Target, a barstar (barnase inhibitor) sequence from Microlunatus: MSGLRGGVRRVLGPAEEVGALLAEDGWDVGLVPRAGDDAALWDGLTSALALPGWFGRNLDALEEALHDLERPTALVVAAWWAYATARPDRWASLLELLTGRSAEEPPLLVVLAD

Starting antibody Fv: VH: QVQLVQSGAEVKKPGSSVKVSCKASGGTSNINDISWVRQAPGQGLEWMGWISASADYTNYAQKFQGRVIITADESSNTAYMELNSLKSEDTAVYYCAKRLPASPESKYIIRSSPLDIWGQGTMVTVSS VL: DIVLTQTPLSLPVSLGDQASISCRSSQSLLHSNGNTYLHWYLQKPGQSPKLLIYKVSNRLSGVPDRFSGSGSGTDFTLKISRVEAEDLGVYFCSQTLRGNRYTFGAGTKLELK

Co-folded model of the target and the binder:
Amino acid sequence: MSGLRGGVRRVLGPAEEVGALLAEDGWDVGLVPRAGDDAALWDGLTSALALPGWFGRNLDALEEALHDLERPTALVVAAWWAYATARPDRWASLLELLTGRSAEEPPLLVVLAD
Amino acid sequence: QVQLVQSGAEVKKPGSSVKVSCKASGGTSNINDISWVRQAPGQGLEWMGWISASADYTNYAQKFQGRVIITADESSNTAYMELNSLKSEDTAVYYCAKRLPASPESKYIIRSSPLDIWGQGTMVTVSS
Amino acid sequence: DIVLTQTPLSLPVSLGDQASISCRSSQSLLHSNGNTYLHWYLQKPGQSPKLLIYKVSNRLSGVPDRFSGSGSGTDFTLKISRVEAEDLGVYFCSQTLRGNRYTFGAGTKLELK
């Protein structure tokens, strides 16, 4: 727990339990529910990051939103395999964007959960 | 219930430094998200900065940038605030505080939670 | 930084009076997520601040219902319907719109006439 910085991690366990532990540790936590298609993914990201209704729902808009984070943030992606198998090329692009941002400040921790 | 217990009052000379401690105890307490706020006698509250020990991240108010150092020791569950180059204007009560935790029932967006748990305060007097 | 301006700075009352305290923000405290990050504290003499109301109107557990908060955008009000002796002290508004720079109003001292 001490010295945990941003990054991308895979965990075994329910997203809700991991999210609760991170919240107790002082992270701003957003939960992305299982997403089987693009619409569900963007709905989930919008909710998890508390993005405005005019959010552009594309990777460029997401990158800008992630750049504007003001506190250490944990993004917990539930059942991450669902989108990764449905849209593997888009998942790879999303993961690349998240991985790049997770190395910046304020820390972004991305948790890929069951 | 979580409690924050701070070190005792200090009297300092101008130009010196002070280091105030803040120990978390009770419940499932931790020191991973601690803010520091000060209050000069008879005056309002002034946010100084905060630390996320779990994220290895600190942020300071611009007024204190370069003079304040906020640290945490997770093994002793204690946060510290050190203020350097003290002036008489730094005479104040210094508080540590934790923000209100997220509700388990909501979606996990706890962005911008207010400070809820406060230490008892540490009086620091700077006089020649 | 976001400046919070409280009025009045001193509010003399008799017990049983209604009291109304204003807080004005230099910019909107409405976040794009629909929440408004304006909070109210009471500080009694010799004590640490105590959070009463968060996000404009939400009372913490144990805060009496005679306390109510209202407002939007830049203008906010804390009301006490019937002031009791335990309510005396200094009231602060506070904002947390940007999660890394909290600011406070200068305070309103609620005191007996």

Antibody residues are marked HC or LC and numbered sequentially along each chain; unmarked residues belong to the target. In the starting model, CDR-H2 lay against L4, R5, W27 and a proline patch formed by P72, P106 and P107. CDR-H1 met E24 through G26, CDR-H3 ran along the strand from D28 to L31, and the light chain reached A50, E70 and R71. All structures and binding effects here are model predictions, and experiments might show otherwise.

## Variant 1

HC N32D/Y57R/R111N was predicted to be very harmful. HC N32 had rested against D25, HC Y57 against the proline patch, and HC R111 had grazed D28. The variant could not be placed reliably, so explanations are tentative: aspartate may repel D25, and arginine may cover prolines less well than an aromatic ring.

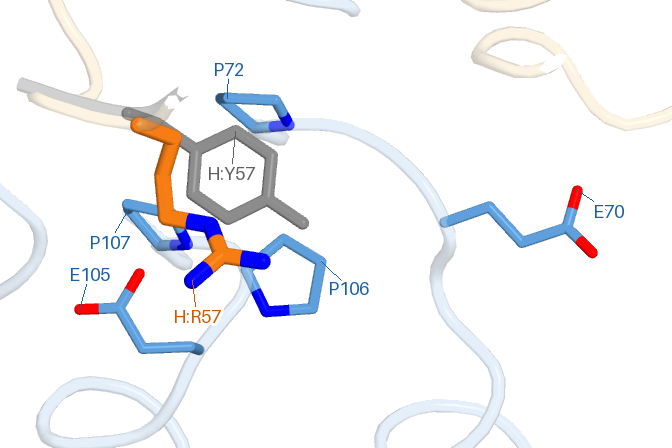
HC Y57R overlaid on the earlier pose near target E70, P72 and E105–P107, with the old side chain gray, the new orange and target residues blue. These views use one predicted model apiece and draw its polar contacts as dashes; a bond that most other predictions lack is treated as absent in the text.

## Variant 2

HC S54N/R111Q with LC N100T underperformed in silico. HC S54 had hydrogen-bonded to W27 and the backbones of L4 and D25, while LC N100 touched E70. Asparagine may be too large for the serine's niche, but no dependable pose emerged to confirm this.

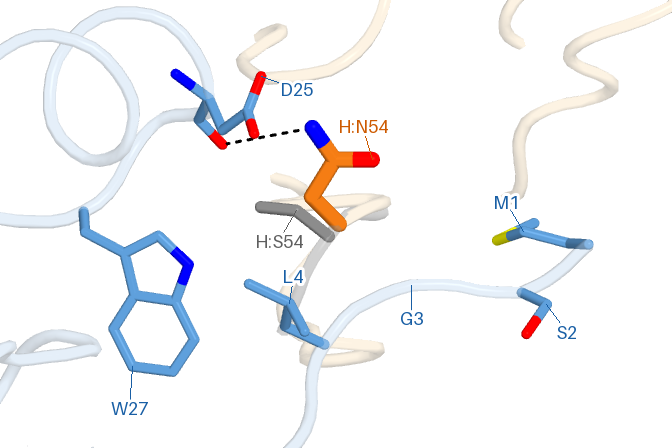
HC S54N beside target M1–L4, D25 and W27.

## Variant 3

HC S103V/K107P/I110M was expected to be a stronger binder and became the working design. HC I110 had leaned on D28, whereas the longer, flexible methionine reached helical A20 and A23 and formed a backbone hydrogen bond with V29. HC Y108 traded packing against L31 for a backbone bond to it, and HC R111 gained a salt bridge to D28. HC P107 only brushed L31 and HC V103 made no lasting contact, so the benefit may reflect a better-seated loop overall.

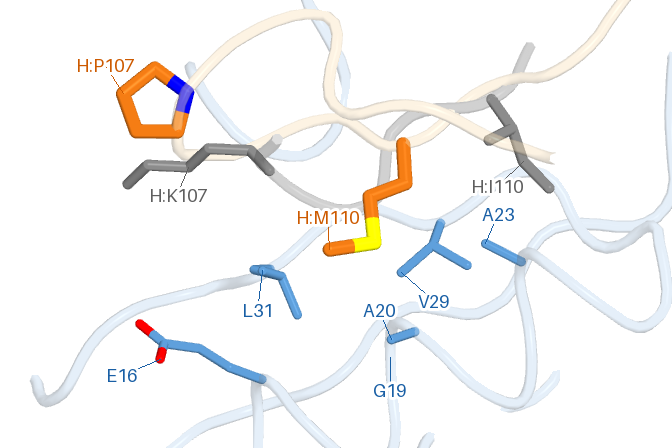
HC I110M/K107P near target A20, A23, V29 and L31, with the old binder overlaid on the new pose.

## Variant 4

HC S52N/I109F was computed to be favorable, and both mutations were kept. HC S52 had scarcely reached P72; asparagine hydrogen-bonded to the D25 and G26 backbone. At HC 109, glancing contacts gave way to a ring resting on A50. Either could have helped, as could a new HC N30 bond to D25, despite the loss of the HC S54 bond to D25 and the HC R99 salt bridge to D28.

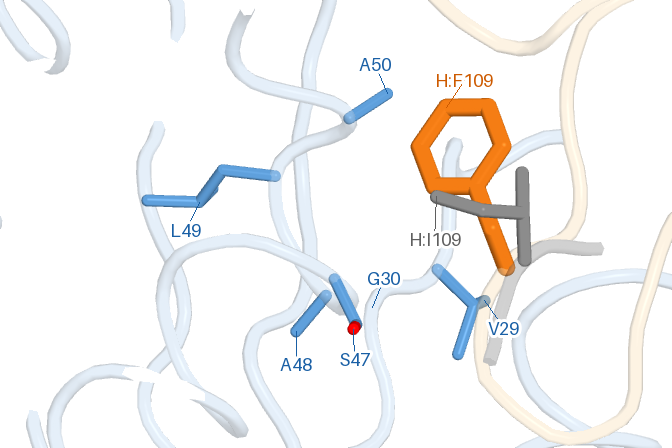
HC I109F beside target V29, G30 and S47–A50.

## Variant 5

For HC D33V/R111Y, the predicted effect was strongly negative, and the pose was uncertain. HC D33 had sat against G26, and HC R111 was by now only skimming D28. Removing both charges may have suited this polar region poorly.

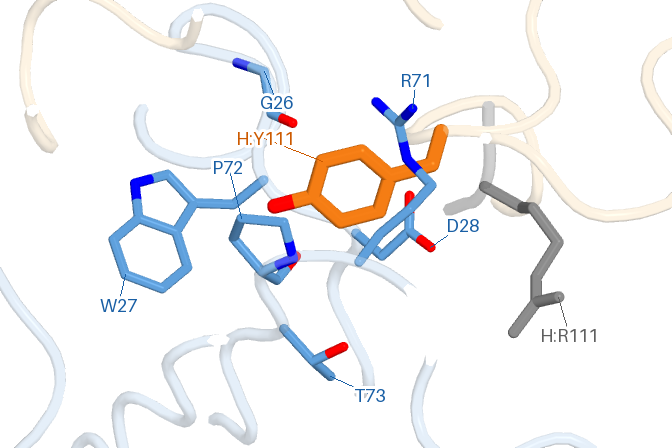
HC R111Y overlaid on the earlier pose near target G26–D28 and R71–T73.

## Variant 6

HC N30G/N32Q/A53S was predicted to be harmless but no better, and was not kept. Both asparagines had hydrogen-bonded to D25; glycine lost contact and glutamine merely grazed S2 and D25. HC 53 stayed marginally in touch with G3. Those two bonds were apparently dispensable in this combination.

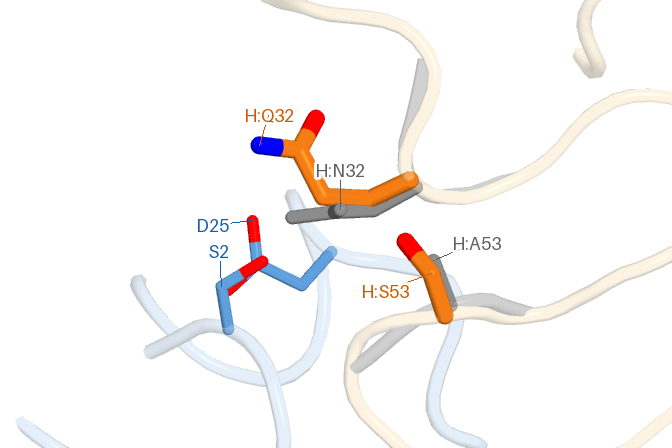
HC N32Q/A53S near target S2 and D25.

## Variant 7

HC S54R/R99Y was expected to be a much weaker binder and yielded no trustworthy pose. HC S54 had fitted among M1, L4, D25 and W27, where arginine would probably be crowded. Tyrosine removed the like-charge pairing of HC R99 with R71, but may also have cost its hydrogen bond to the G26 backbone.

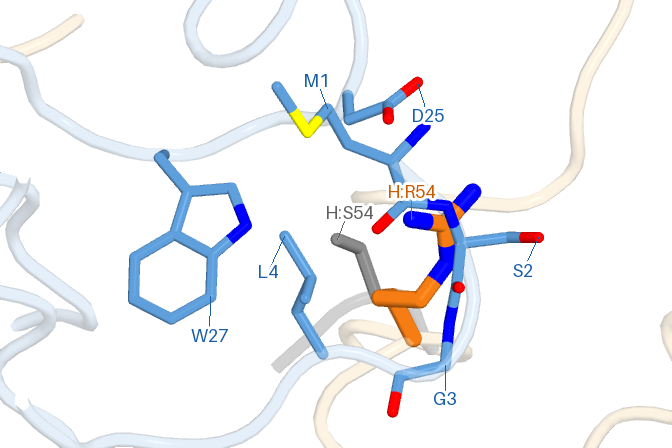
HC S54R overlaid on the earlier pose among target M1–L4, D25 and W27.

## Variant 8

HC L115D/D116F with LC N100S outperformed in silico and was carried forward. Where LC N100 had simply touched E70, serine hydrogen-bonded to its backbone. HC D33 exchanged its G26 contact for a salt bridge to R71, while the HC N30 bond to D25 and the HC A55 contact with P107 disappeared. Neither HC 115 nor HC 116 engaged the target, so any contribution from them was presumably indirect.

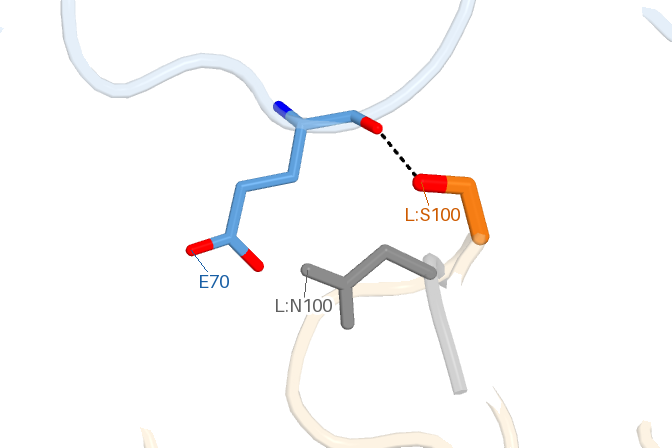
LC N100S beside target E70.

## Variant 9

HC S106R/F109L was computed to be highly unfavorable. Leucine only skimmed the surface around A50 that phenylalanine had covered, much as the original isoleucine had, suggesting that a broad ring fits better. HC R106 lost the serine's faint contact with S47, and HC N52 lost its bond to D25.

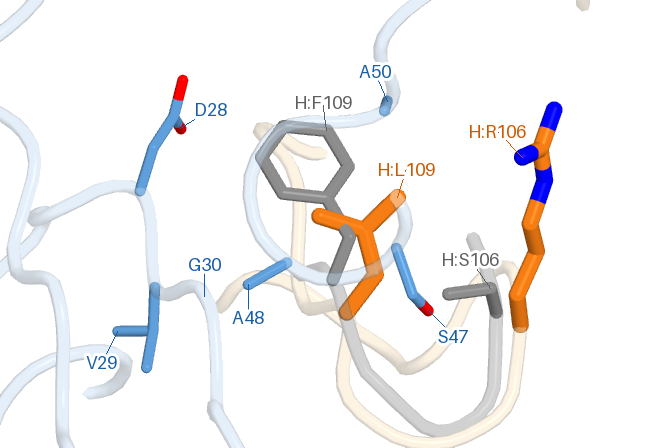
HC F109L/S106R near target D28–G30, S47, A48 and A50.

## Variant 10

HC M110I with LC T96D was predicted to be harmful. Isoleucine retained the methionine's contacts with A23 and V29, backbone bond included, and LC 96 had no stable target contact either way. The LC S100 bond to E70 was lost, but the contacts otherwise explained little.

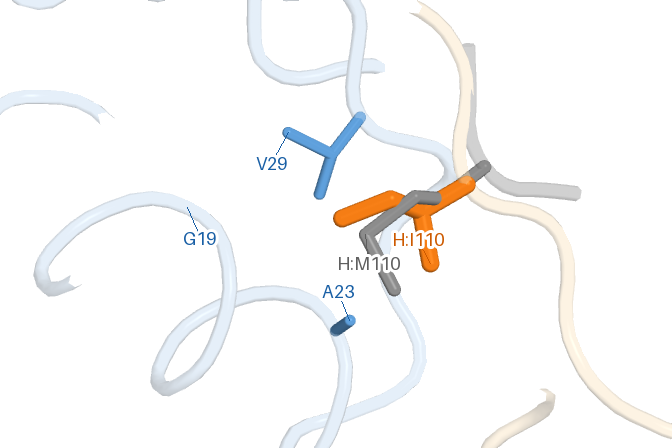
HC M110I beside target G19, A23 and V29.

## Variant 11

HC Y57N/R99Q underperformed in silico. Tyrosine had spanned P72 and E105 through P107, whereas asparagine left that patch and barely reached L4. HC Q99 shed the like charge near R71 but found no partner, and HC W50 and HC S112 both lost contacts with R71. Uncovering the prolines plausibly outweighed any electrostatic relief.

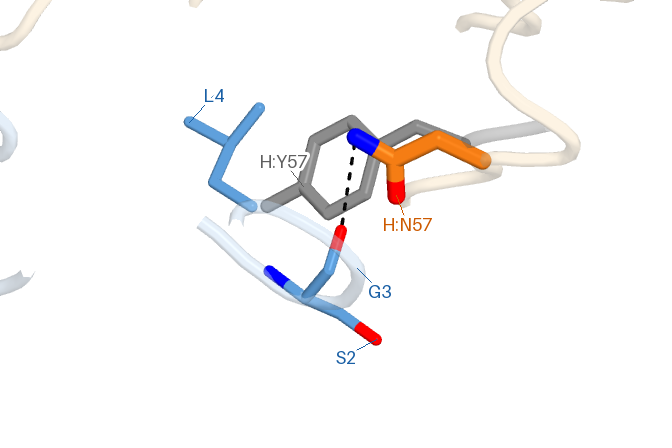
HC Y57N near target S2–L4, with the old binder overlaid on the new pose.

## Variant 12

The predicted effect of HC N30R/R111K was positive, making this the working design. HC N30 had been only lightly touching E24 and D25; the long, cationic arginine formed a salt bridge with D25. Lysine at HC 111 grazed D28 as arginine had, so the new bridge was the likelier cause.

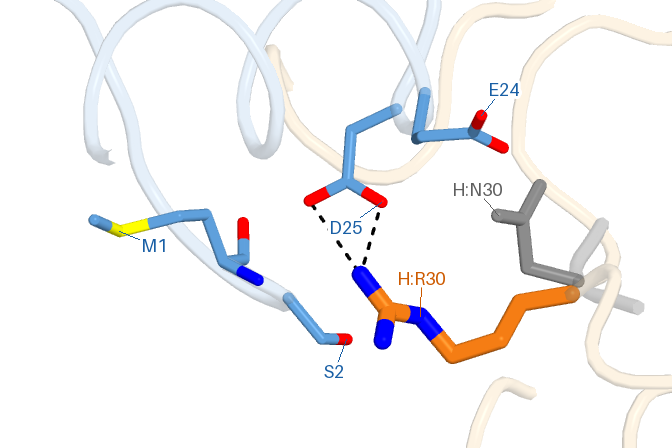
HC N30R near target M1, S2, E24 and D25.

## Variant 13

HC K111R with LC T96D/R101W was predicted to be helpful, and all three were retained. The restored arginine still only brushed D28, and neither light-chain position contacted the target steadily. HC M110 gained packing against V29, hardly a full explanation. LC T96D had also appeared in variant 10, so its own effect remained unresolved.

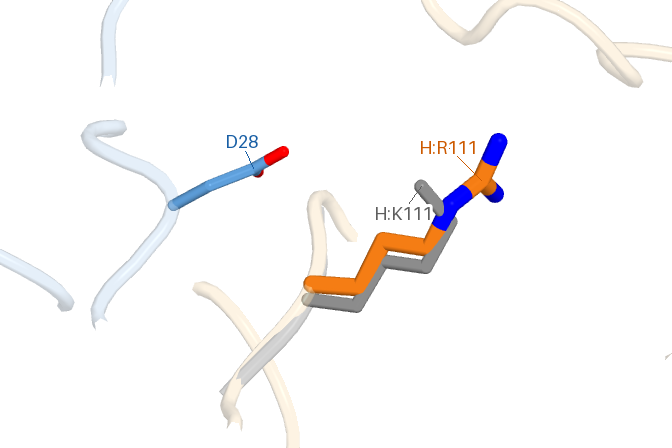
HC K111R beside target D28.

## Variant 14

HC N52D/Y108W was expected to be a far weaker binder, with no reliable pose. HC N52 had hydrogen-bonded to the G26 backbone, probably as a donor, a role charged aspartate cannot fill. HC Y108 had bonded to the L31 backbone and nestled against P33 and S47, where tryptophan may be too bulky.

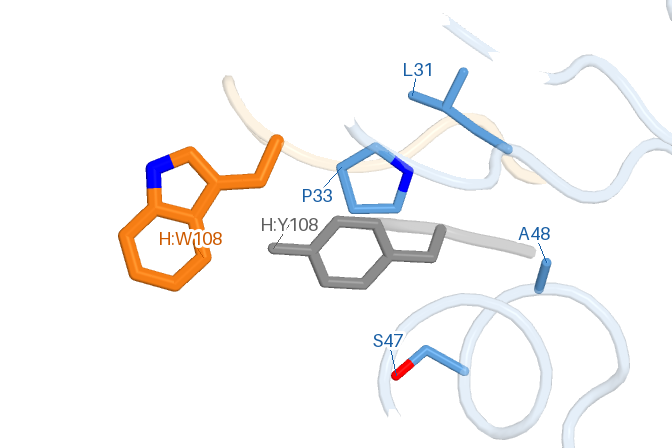
HC Y108W overlaid on the earlier pose near target L31, P33, S47 and A48.

## What the target wants

Variant 13 was the best design, with a confidently modelled interface, and it far outperformed the start in silico.

Final sequence: VH: QVQLVQSGAEVKKPGSSVKVSCKASGGTSRINDISWVRQAPGQGLEWMGWINASADYTNYAQKFQGRVIITADESSNTAYMELNSLKSEDTAVYYCAKRLPAVPESPYFMRSSPDFIWGQGTMVTVSS VL: DIVLTQTPLSLPVSLGDQASISCRSSQSLLHSNGNTYLHWYLQKPGQSPKLLIYKVSNRLSGVPDRFSGSGSGTDFTLKISRVEAEDLGVYFCSQDLRGSWYTFGAGTKLELK

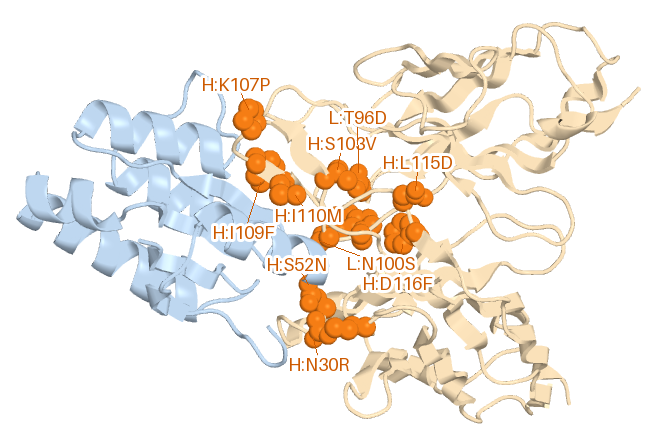
The final complex, with the target pale blue, the binder pale orange and side chains changed from the start as orange spheres.

Because mutations came in groups, individual preferences are inferred. The predictions favor aromatic rings at HC 57 over the proline patch and at HC 109 over A50. They also favor a CDR-H3 whose backbone pairs with V29 and L31, with tyrosine at HC 108 and methionine at HC 110. Along the target's backbone, small polar residues appear best: HC N52 at G26, and HC S54 at L4 and W27. Complementary charges surround these contacts, pairing HC R30 with D25, HC D33 with R71, HC D56 with R5 and LC R98 with E70.

The predictions argue against enlarging HC 54 or HC 108, putting an acid at HC 52, or removing the rings at HC 57 and HC 109. Every variant that neutralized HC 111 or replaced HC R99 also fared worse in silico, so both positions seem best left basic.